# Fitting a minibinder to a dehydrogenase dimerisation domain

How can a small protein grip a surface that mixes greasy side chains with charges and polar backbone? Burying nonpolar groups is favorable, but polar groups stripped of water need new partners. Here that surface belongs to a UDP-glucose/GDP-mannose dehydrogenase dimerisation domain-containing protein from Candidatus Falkowbacteria. Every structure and binding effect below is computed, not measured.

Target: MVGYPVDNEEYKKRAQEILDVLPSSPLNFICKSKEAELIKYASNCFLFLKVIYANIFYDLARKEGSDWQKIKTGLSADPRIGTSHLNPVHASGTDISTGRGAGGNCFIKDFAALRLYAEELGIDTLSLDFLKIAESKNIDLLKNSDKDLDLIQKIYGDI

Starting 84-residue binder: GGMEIIIELYNSGLIWIEIYIGDEAIAIVILNEENAKEIVEKFIKKVLEVFKDFDVKIEIKEHEIDEDEKYLEIRIKIRDKGDN

This is the structural model for those sequences.
């Protein structure tokens, strides 16, 4: 019996031992399988939507001649909204006309995967259309600002 | 075979921990704590203790999301020494 590979139950037992050192809190929980994956998608896709929403209000502010930075500061001061992902431009860029949209492999790929999975599961048409429209809006933002064009082609093909 | 642990430690105090056996996620932990660095250090120490008889590789990458938000990605790959 000596030298047999460690099986999944041994890994699970040791995983529980390491998890036991983490603090207990309302935000601490352990999920398995599909729930864990869906929480990851839900979190990433919500942050994706924050970037889209910020871009809509960025454009509204520009159309009416308002100062987007003051609007962003006002939103960020509300703890129910949170400070992250309210920037129309992600990285260190300061010019909104370069790099707008929810970029990076995680955002672009995860949102596409969620939309495909939702379609496979057969969610209602309005919910699916909402996801598709948000996805299309982000593609438009990325293309018009030359952000992540290689990722767009890799994930969506020539569009 | 084997096990992988992915830890994301954010400047804000947010911690994400994902545990995989093979390709299956078996756990996700989300913490939001002021002492996040200490919690992650204690967790990694425990991983090394519990898996001291395994081959353990640790890779660390820093990520910047924007000028105000960054995180450490810590990947811990665990393999049985006899695992092929």
């Amino acid at each position: 019996m000596v030298g047999y590979p460690v099986d999944n139950e041994e890994y699970k037992k040791r995983a529980q031992e390491i998890l036991d050192v983490l603090p207990s809190s309302p935000l601490n929980f352990i999920c398995k399988s599909k729930e864990a994956e869906l929480i990851k998608y839900a979190s990433n896709c919500f942050l994706f939507l924050k970037v889209i929403y910020a871009n809509i209000f960025y454009d509204l502010a520009r159309k009416e001649g308002s100062d987007w930075q003051k609007i962003k500061t006002g939103l960020s001061a509300d703890p129910r909204i949170g400070t992250s992902h309210l920037n129309p431009v992600h990285a260190s860029g300061t010019d909104i006309s370069t790099g707008r949209g929810a970029g990076g492999n995680c955002f672009i790929k995860d949102f596409a995967a969620l939309r495909l999975y939702a379609e496979e599961l057969g969610i209602d048409t309005l919910s699916l259309d909402f996801l598709k429209i948000a996805e299309s809006k982000n593609i438009d933002l990325l293309k018009n600002s030359d952000k992540d064009l290689d990722l767009i082609q890799k994930i969506y093909g020539d569009i | 075979g084997g096990m992988e642990i992915i830890i994301e430690l954010y400047n804000s105090g947010l911690i994400w921990i994902e545990i995989y056996i093979g390709d299956e996620a078996i756990a996700i932990v989300i913490l939001n704590e002021e002492n996040a660095k200490e919690i992650v250090e204690k967790f990694i120490k425990k991983v090394l203790e519990v898996f001291k008889d395994f081959d353990v590789k640790i890779e660390i990458k820093e990520h910047e999301i924007d000028e105000d938000e960054k995180y450490l990605e810590i990947r811990i790959k665990i393999r049985d020494k006899g695992d092929n």

Each step makes replacements in the parent, the best design so far.

## 1. I28->P/D80->E

Binder loop residue I28 rests on target A36, while D80 hydrogen-bonds with target V6 and Y11. Which way does I28->P/D80->E shift predicted affinity?

Upward, and this becomes the parent. P28 meets target I39, and E80 keeps the V6 bond while reaching P5. The binder repositions, bringing its Y20 against target S33 and A36. That new seating may explain the gain, but neither replacement can be credited alone.

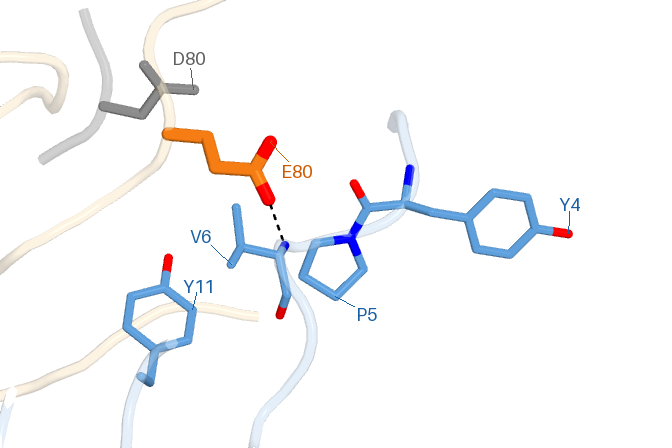
D80->E near target P5, V6 and Y11, with the old side chain gray, the new one orange and target residues blue. The close-ups each come from a single predicted structure, whose polar contacts are dashed; the description keeps to bonds found in a majority of the models.

## 2. E8->D/A25->M/I65->P

On the binder's strands, E8 forms a salt bridge with target K40, A25 pairs backbones with C31, and I65 grazes H90 and A91. Does E8->D/A25->M/I65->P disrupt modelled association?

Yes. The shorter D8 loses the bridge, M25 trades its backbone pairing for contact with target A36 and E37, and P65 only brushes A91. Either lost polar interaction could matter.

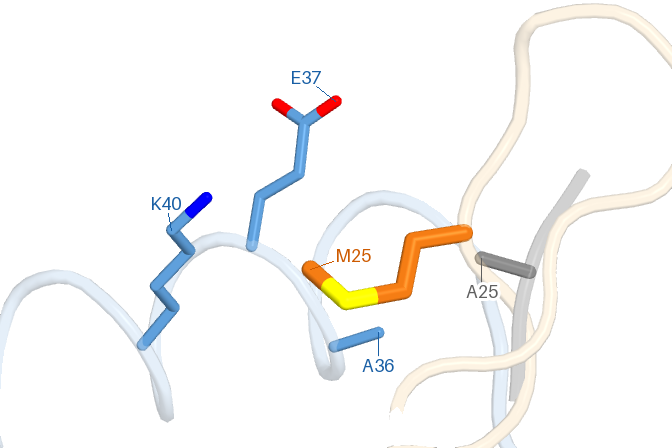
A25->M near target A36, E37 and K40, with the parent overlaid on the new pose.

## 3. P28->R/N32->R/E80->D

Binder P28 touches target I39, E80 holds P5 and V6, and N32 has no lasting partner. Is P28->R/N32->R/E80->D predicted to bind more strongly or weakly than the parent?

More weakly. R28 bonds to target A36's backbone, R32 skims L27, and D80 retains V6. However, the binder shifts, losing its E8 salt bridge and Y20 packing, perhaps undoing the benefit of step 1.

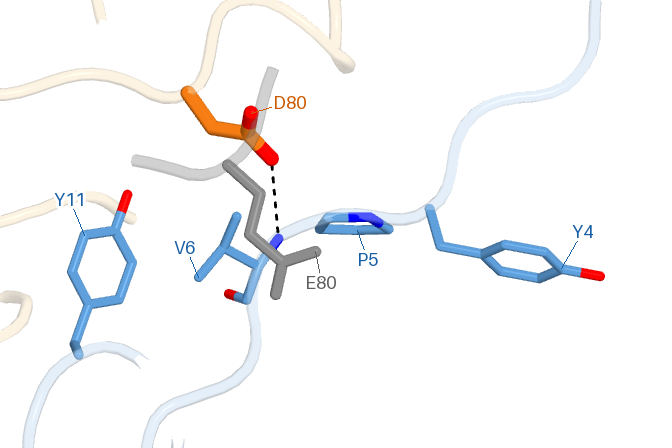
E80->D beside target Y4, P5, V6 and Y11.

## 4. D53->P

Binder loop residue D53 initially paired with target R14 but has no steady contact in the parent. Does D53->P help or hurt predicted binding?

Neither, so the parent stays. P53 barely reaches R14, and removing an unengaged charge apparently costs little.

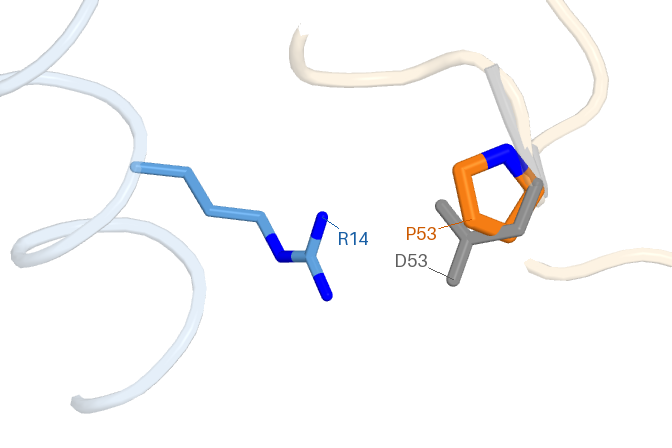
D53->P beside target R14.

## 5. E24->R/L31->F

Binder strand residue E24 forms a salt bridge with target K12 and contacts I30 and S33, while L31 covers target L22 and P23. In which direction does E24->R/L31->F move predicted affinity?

Downward. R24 keeps the S33 bond but leaves K12 and I30 for K32, and F31 gains no new partners. A positive charge between lysines is a plausible cause, though the larger F31 may contribute.

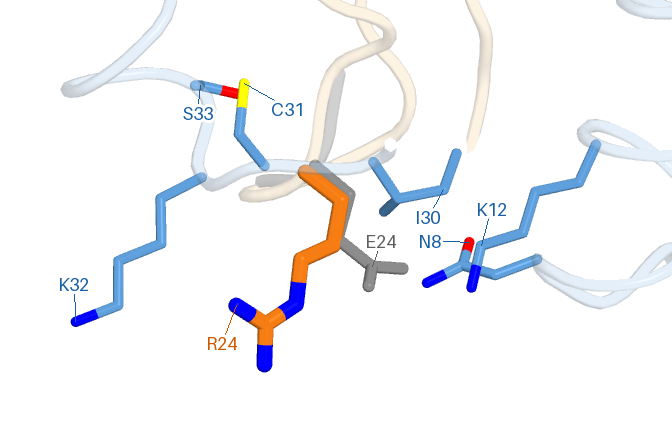
E24->R among target K12, I30, K32 and S33.

## 6. A25->W/F43->M

Binder A25 pairs with target C31, and helix residue F43 spans target I18, L19, V21 and L22. Is A25->W/F43->M expected to disrupt association?

Yes. W25 preserves the pairing and reaches target A36 and I39, but M43 covers only I18 and L22. Thinner coverage of this greasy patch, crowding at position 25, or both may be responsible.

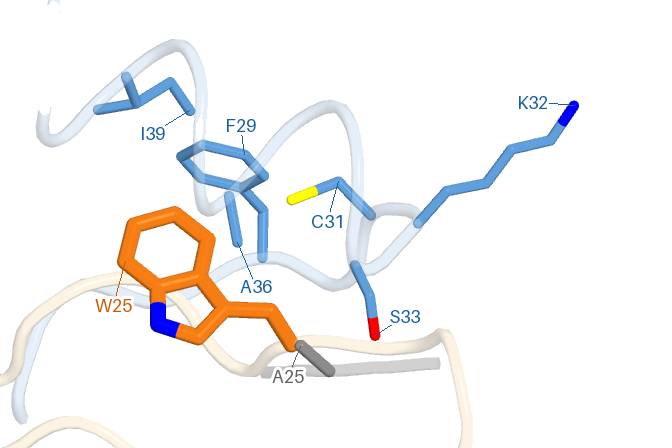
A25->W near target C31, A36 and I39.

## 7. E64->Y

Binder strand residue E64 makes no persistent target contact. Is E64->Y a stronger or weaker predicted binder than the parent?

Stronger, and it is carried forward. Y64 has no persistent partner either, so the contacts do not explain the gain.

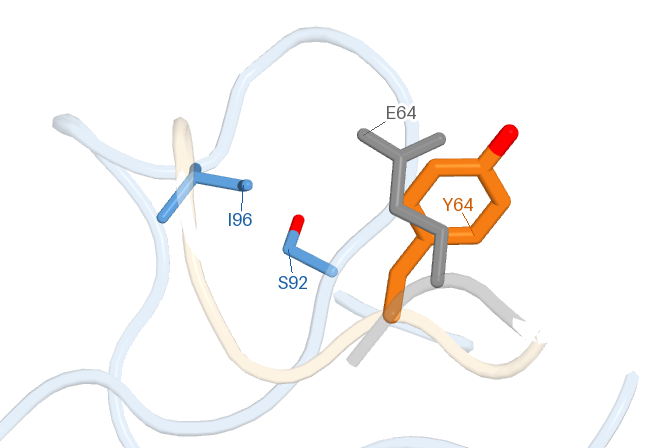
E64->Y with target S92 and I96.

## 8. I19->F/K46->R/F51->Y

All three binder residues face one target helix: I19 touches A15 and L19, K46 touches I18 and V21, and F51 touches Y11 and R14. Does I19->F/K46->R/F51->Y help or hurt in the prediction?

It hurts. F19 moves from target A15 to I18, R46 adds a salt bridge with E17, and Y51 bonds to the backbone of Y11 and A15. Binder M3 and F43 lose some packing, so the added bulk may disturb a close fit more than the new bonds repay.

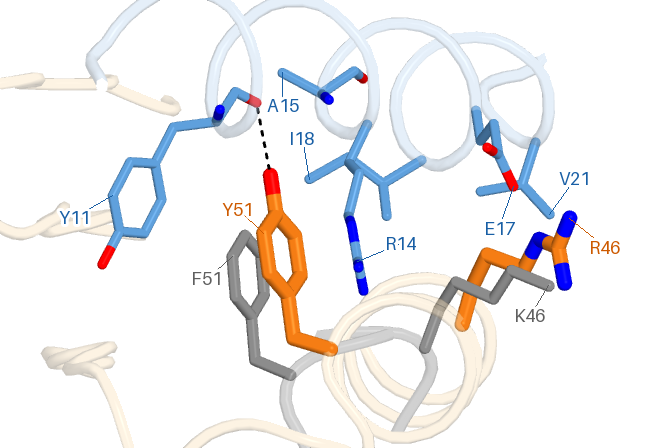
F51->Y and K46->R along target Y11, R14, A15, E17, I18 and V21.

## 9. V29->A/V47->N

Binder strand residue V29 leans on target L19, and helix residue V47 on I18. Where does V29->A/V47->N send predicted affinity?

Down. A29 only grazes target L19, L22 and P26, while N47 sets a polar amide against I18. Both plausibly weaken the hydrophobic seal.

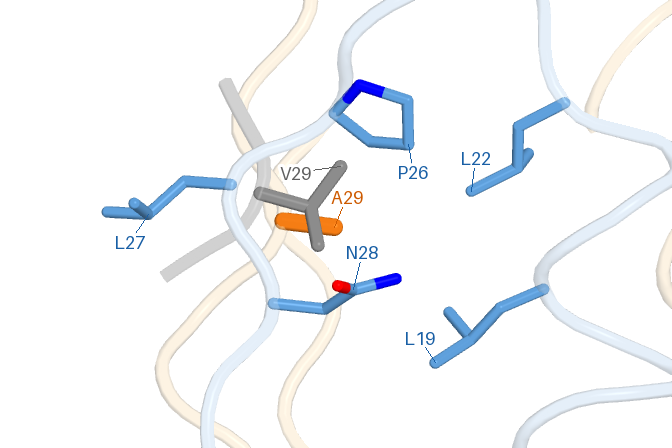
V29->A near target L19, L22 and P26.

## 10. L9->V/E24->W/V50->I

Binder L9 has no steady target contact, E24 engages target K12, I30 and S33, and helix residue V50 sits on R14 and I18. Does L9->V/E24->W/V50->I disrupt modelled association?

No, it promotes association and becomes the parent. W24 gives up the salt bridge but lies against target K12, I30, C31 and K32, and I50 extends to E17. V9 remains unengaged, while binder Y64 now meets target I96. Broader packing, including against the lysines' hydrocarbon stems, probably helps, though the individual contributions are unresolved.

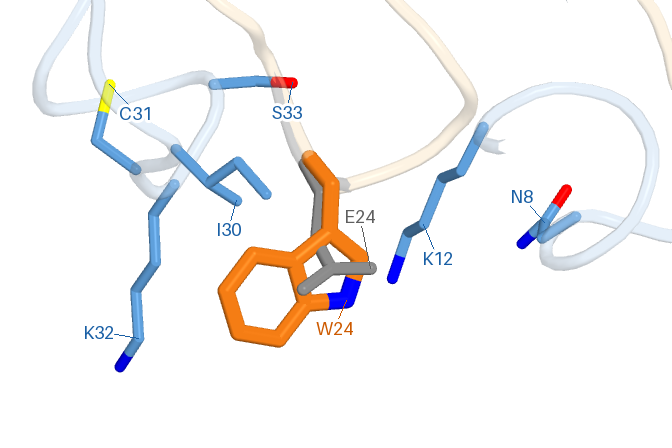
E24->W among target K12, I30, C31, K32 and S33.

## 11. D23->S

Binder loop residue D23 hydrogen-bonds to target S33 through its backbone. Should D23->S be predicted stronger or weaker than the parent?

Weaker. S23 keeps those bonds, so local contacts offer no explanation. Binder W16, P28 and V29 lose packing, which suggests that aspartate helps position the neighboring strands.

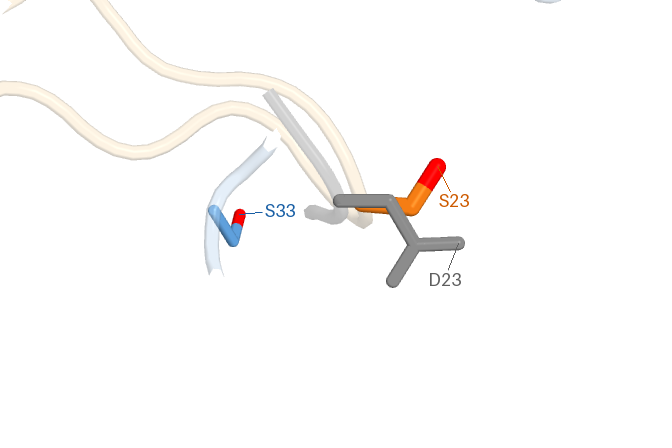
D23->S beside target S33.

## 12. E8->P/L31->I/I50->A

Binder E8 pairs with target K40, L31 covers L22 and P23, and I50 contacts R14, E17 and I18. Does E8->P/L31->I/I50->A help or hurt computed binding?

It hurts badly, and no reliable bound arrangement emerges. Proline removes a charge and may distort the strand, isoleucine changes the branching, and alanine shrinks a packing side chain. Any of these could contribute.

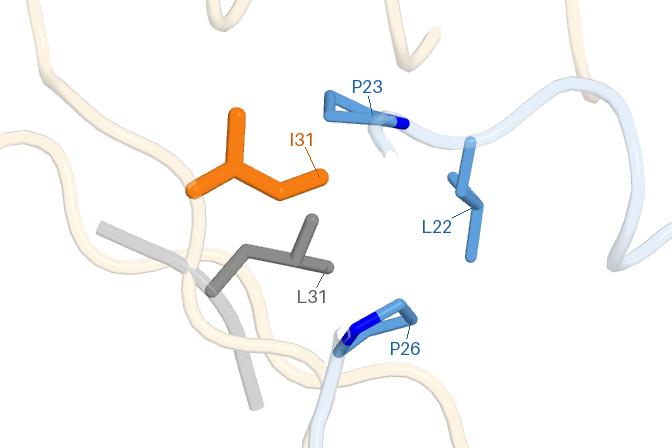
L31->I near target L22, P23 and P26, with the variant overlaid on the parent's pose.

## 13. V47->M/I50->Q

Binder V47 and I50 both press on target I18. How does V47->M/I50->Q shift predicted affinity?

Sharply downward, with the binder's placement too uncertain to assign contacts. A longer chain at 47 and a polar one at 50 may suit I18 poorly compared with compact, branched hydrocarbons.

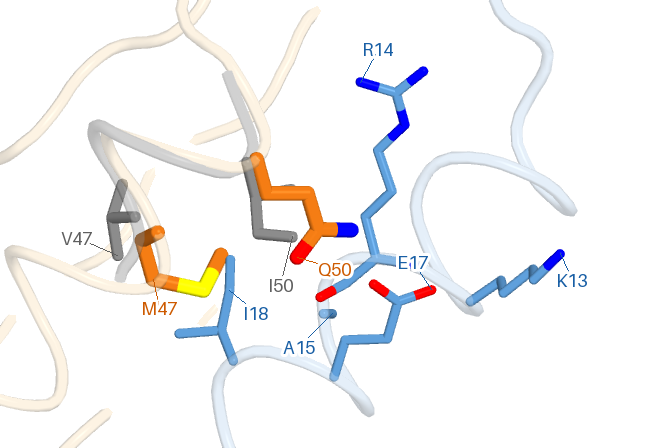
I50->Q and V47->M near target R14, E17 and I18, with the variant overlaid on the parent's pose.

## 14. E67->D

Binder loop residue E67 lacks a regular target partner. Does E67->D disrupt predicted association?

No, association is essentially unaffected and the parent stays. D67 hydrogen-bonds to target N87 while binder I65 leaves H85, possibly an even trade.

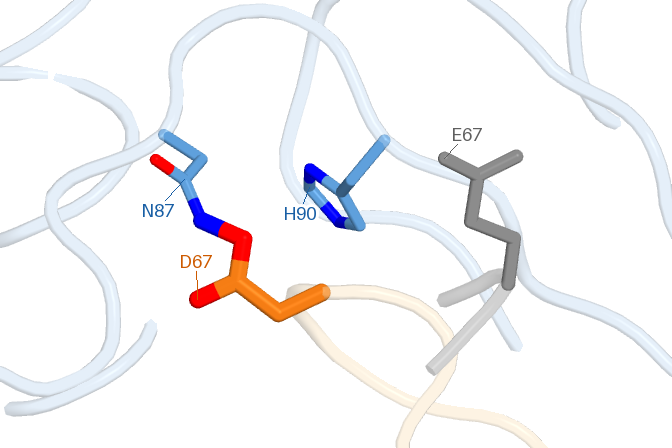
E67->D near target N87 and H90, with the parent overlaid on the new pose.

## 15. E8->R/E69->A

Binder E8 bridges to target K40, and strand residue E69 hydrogen-bonds to S84. Is E8->R/E69->A a stronger or weaker binder in the model?

Weaker. R8 puts a positive charge near K40, and A69 loses the S84 bond. Repulsion and the missing bond may both count.

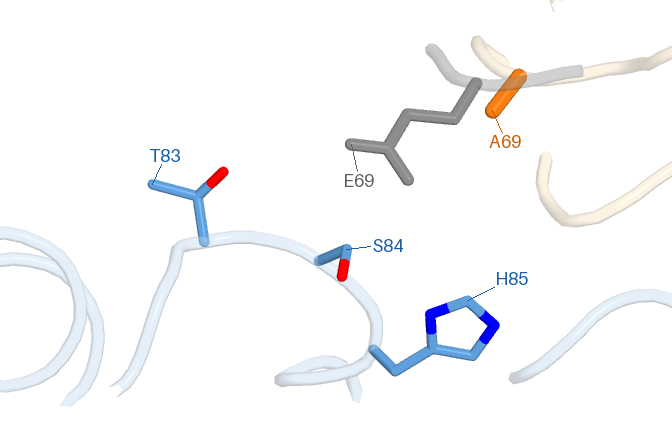
E69->A beside target T83, S84 and H85.

## 16. A25->N

Binder A25 pairs its backbone with target C31. Does A25->N help or hurt predicted binding?

It hurts greatly. N25 keeps the pairing and touches target A36, but binder G22 loses its bond to S33, and Y20 and V29 lose packing. Together with the methionine and tryptophan variants, this suggests little room here, with a buried amide perhaps especially costly.

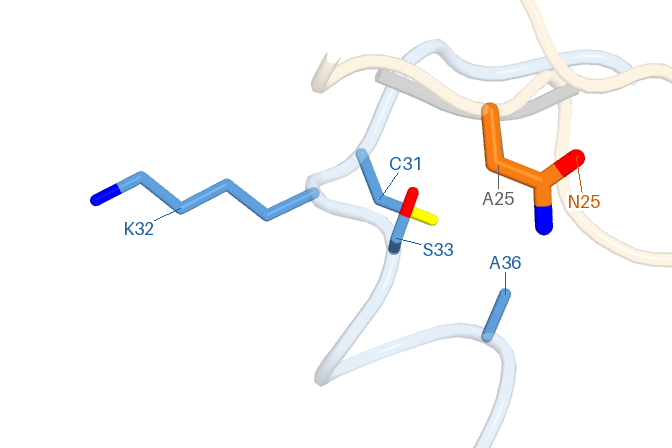
A25->N near target C31, S33 and A36.

## What the predictions favor

The best design comes from step 10 and carries L9->V/E24->W/I28->P/V50->I/E64->Y/D80->E. It is predicted to bind far better than the start, with a confidently modelled interface.

Final binder: GGMEIIIEVYNSGLIWIEIYIGDWAIAPVILNEENAKEIVEKFIKKVLEIFKDFDVKIEIKEHYIDEDEKYLEIRIKIREKGDN

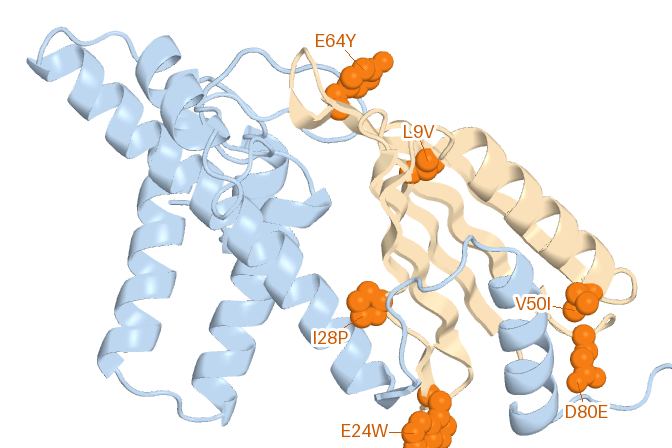
The final complex, with the target pale blue, the binder pale orange and side chains that differ from the start as orange spheres.

The predictions favor nonpolar coverage of the target helix and adjoining loop from Y11 to P23. Binder F43, F51 and F54 supply aromatic surfaces, while I19, V29, L31, V47 and I50 supply branched hydrocarbons. Variants that shrink these side chains or make them polar fare worse, although always with several replacements at once.

Along target F29 to S33, they favor backbone hydrogen bonds from the binder segment spanning 22 to 27, with aspartate at 23, a broad aromatic at 24 and a small alanine at 25. The best design also keeps P28 against target I39, Y64 by I96, and glutamates at 8, 69 and 80 for target K40, S84 and the V6 backbone. Binder positions 53 and 67 appear tolerant.

Above all, the predictions argue against enlarging binder position 25 or replacing D23 with serine. More tentatively, they disfavor positive charges beside the target's lysines and polar side chains against its I18.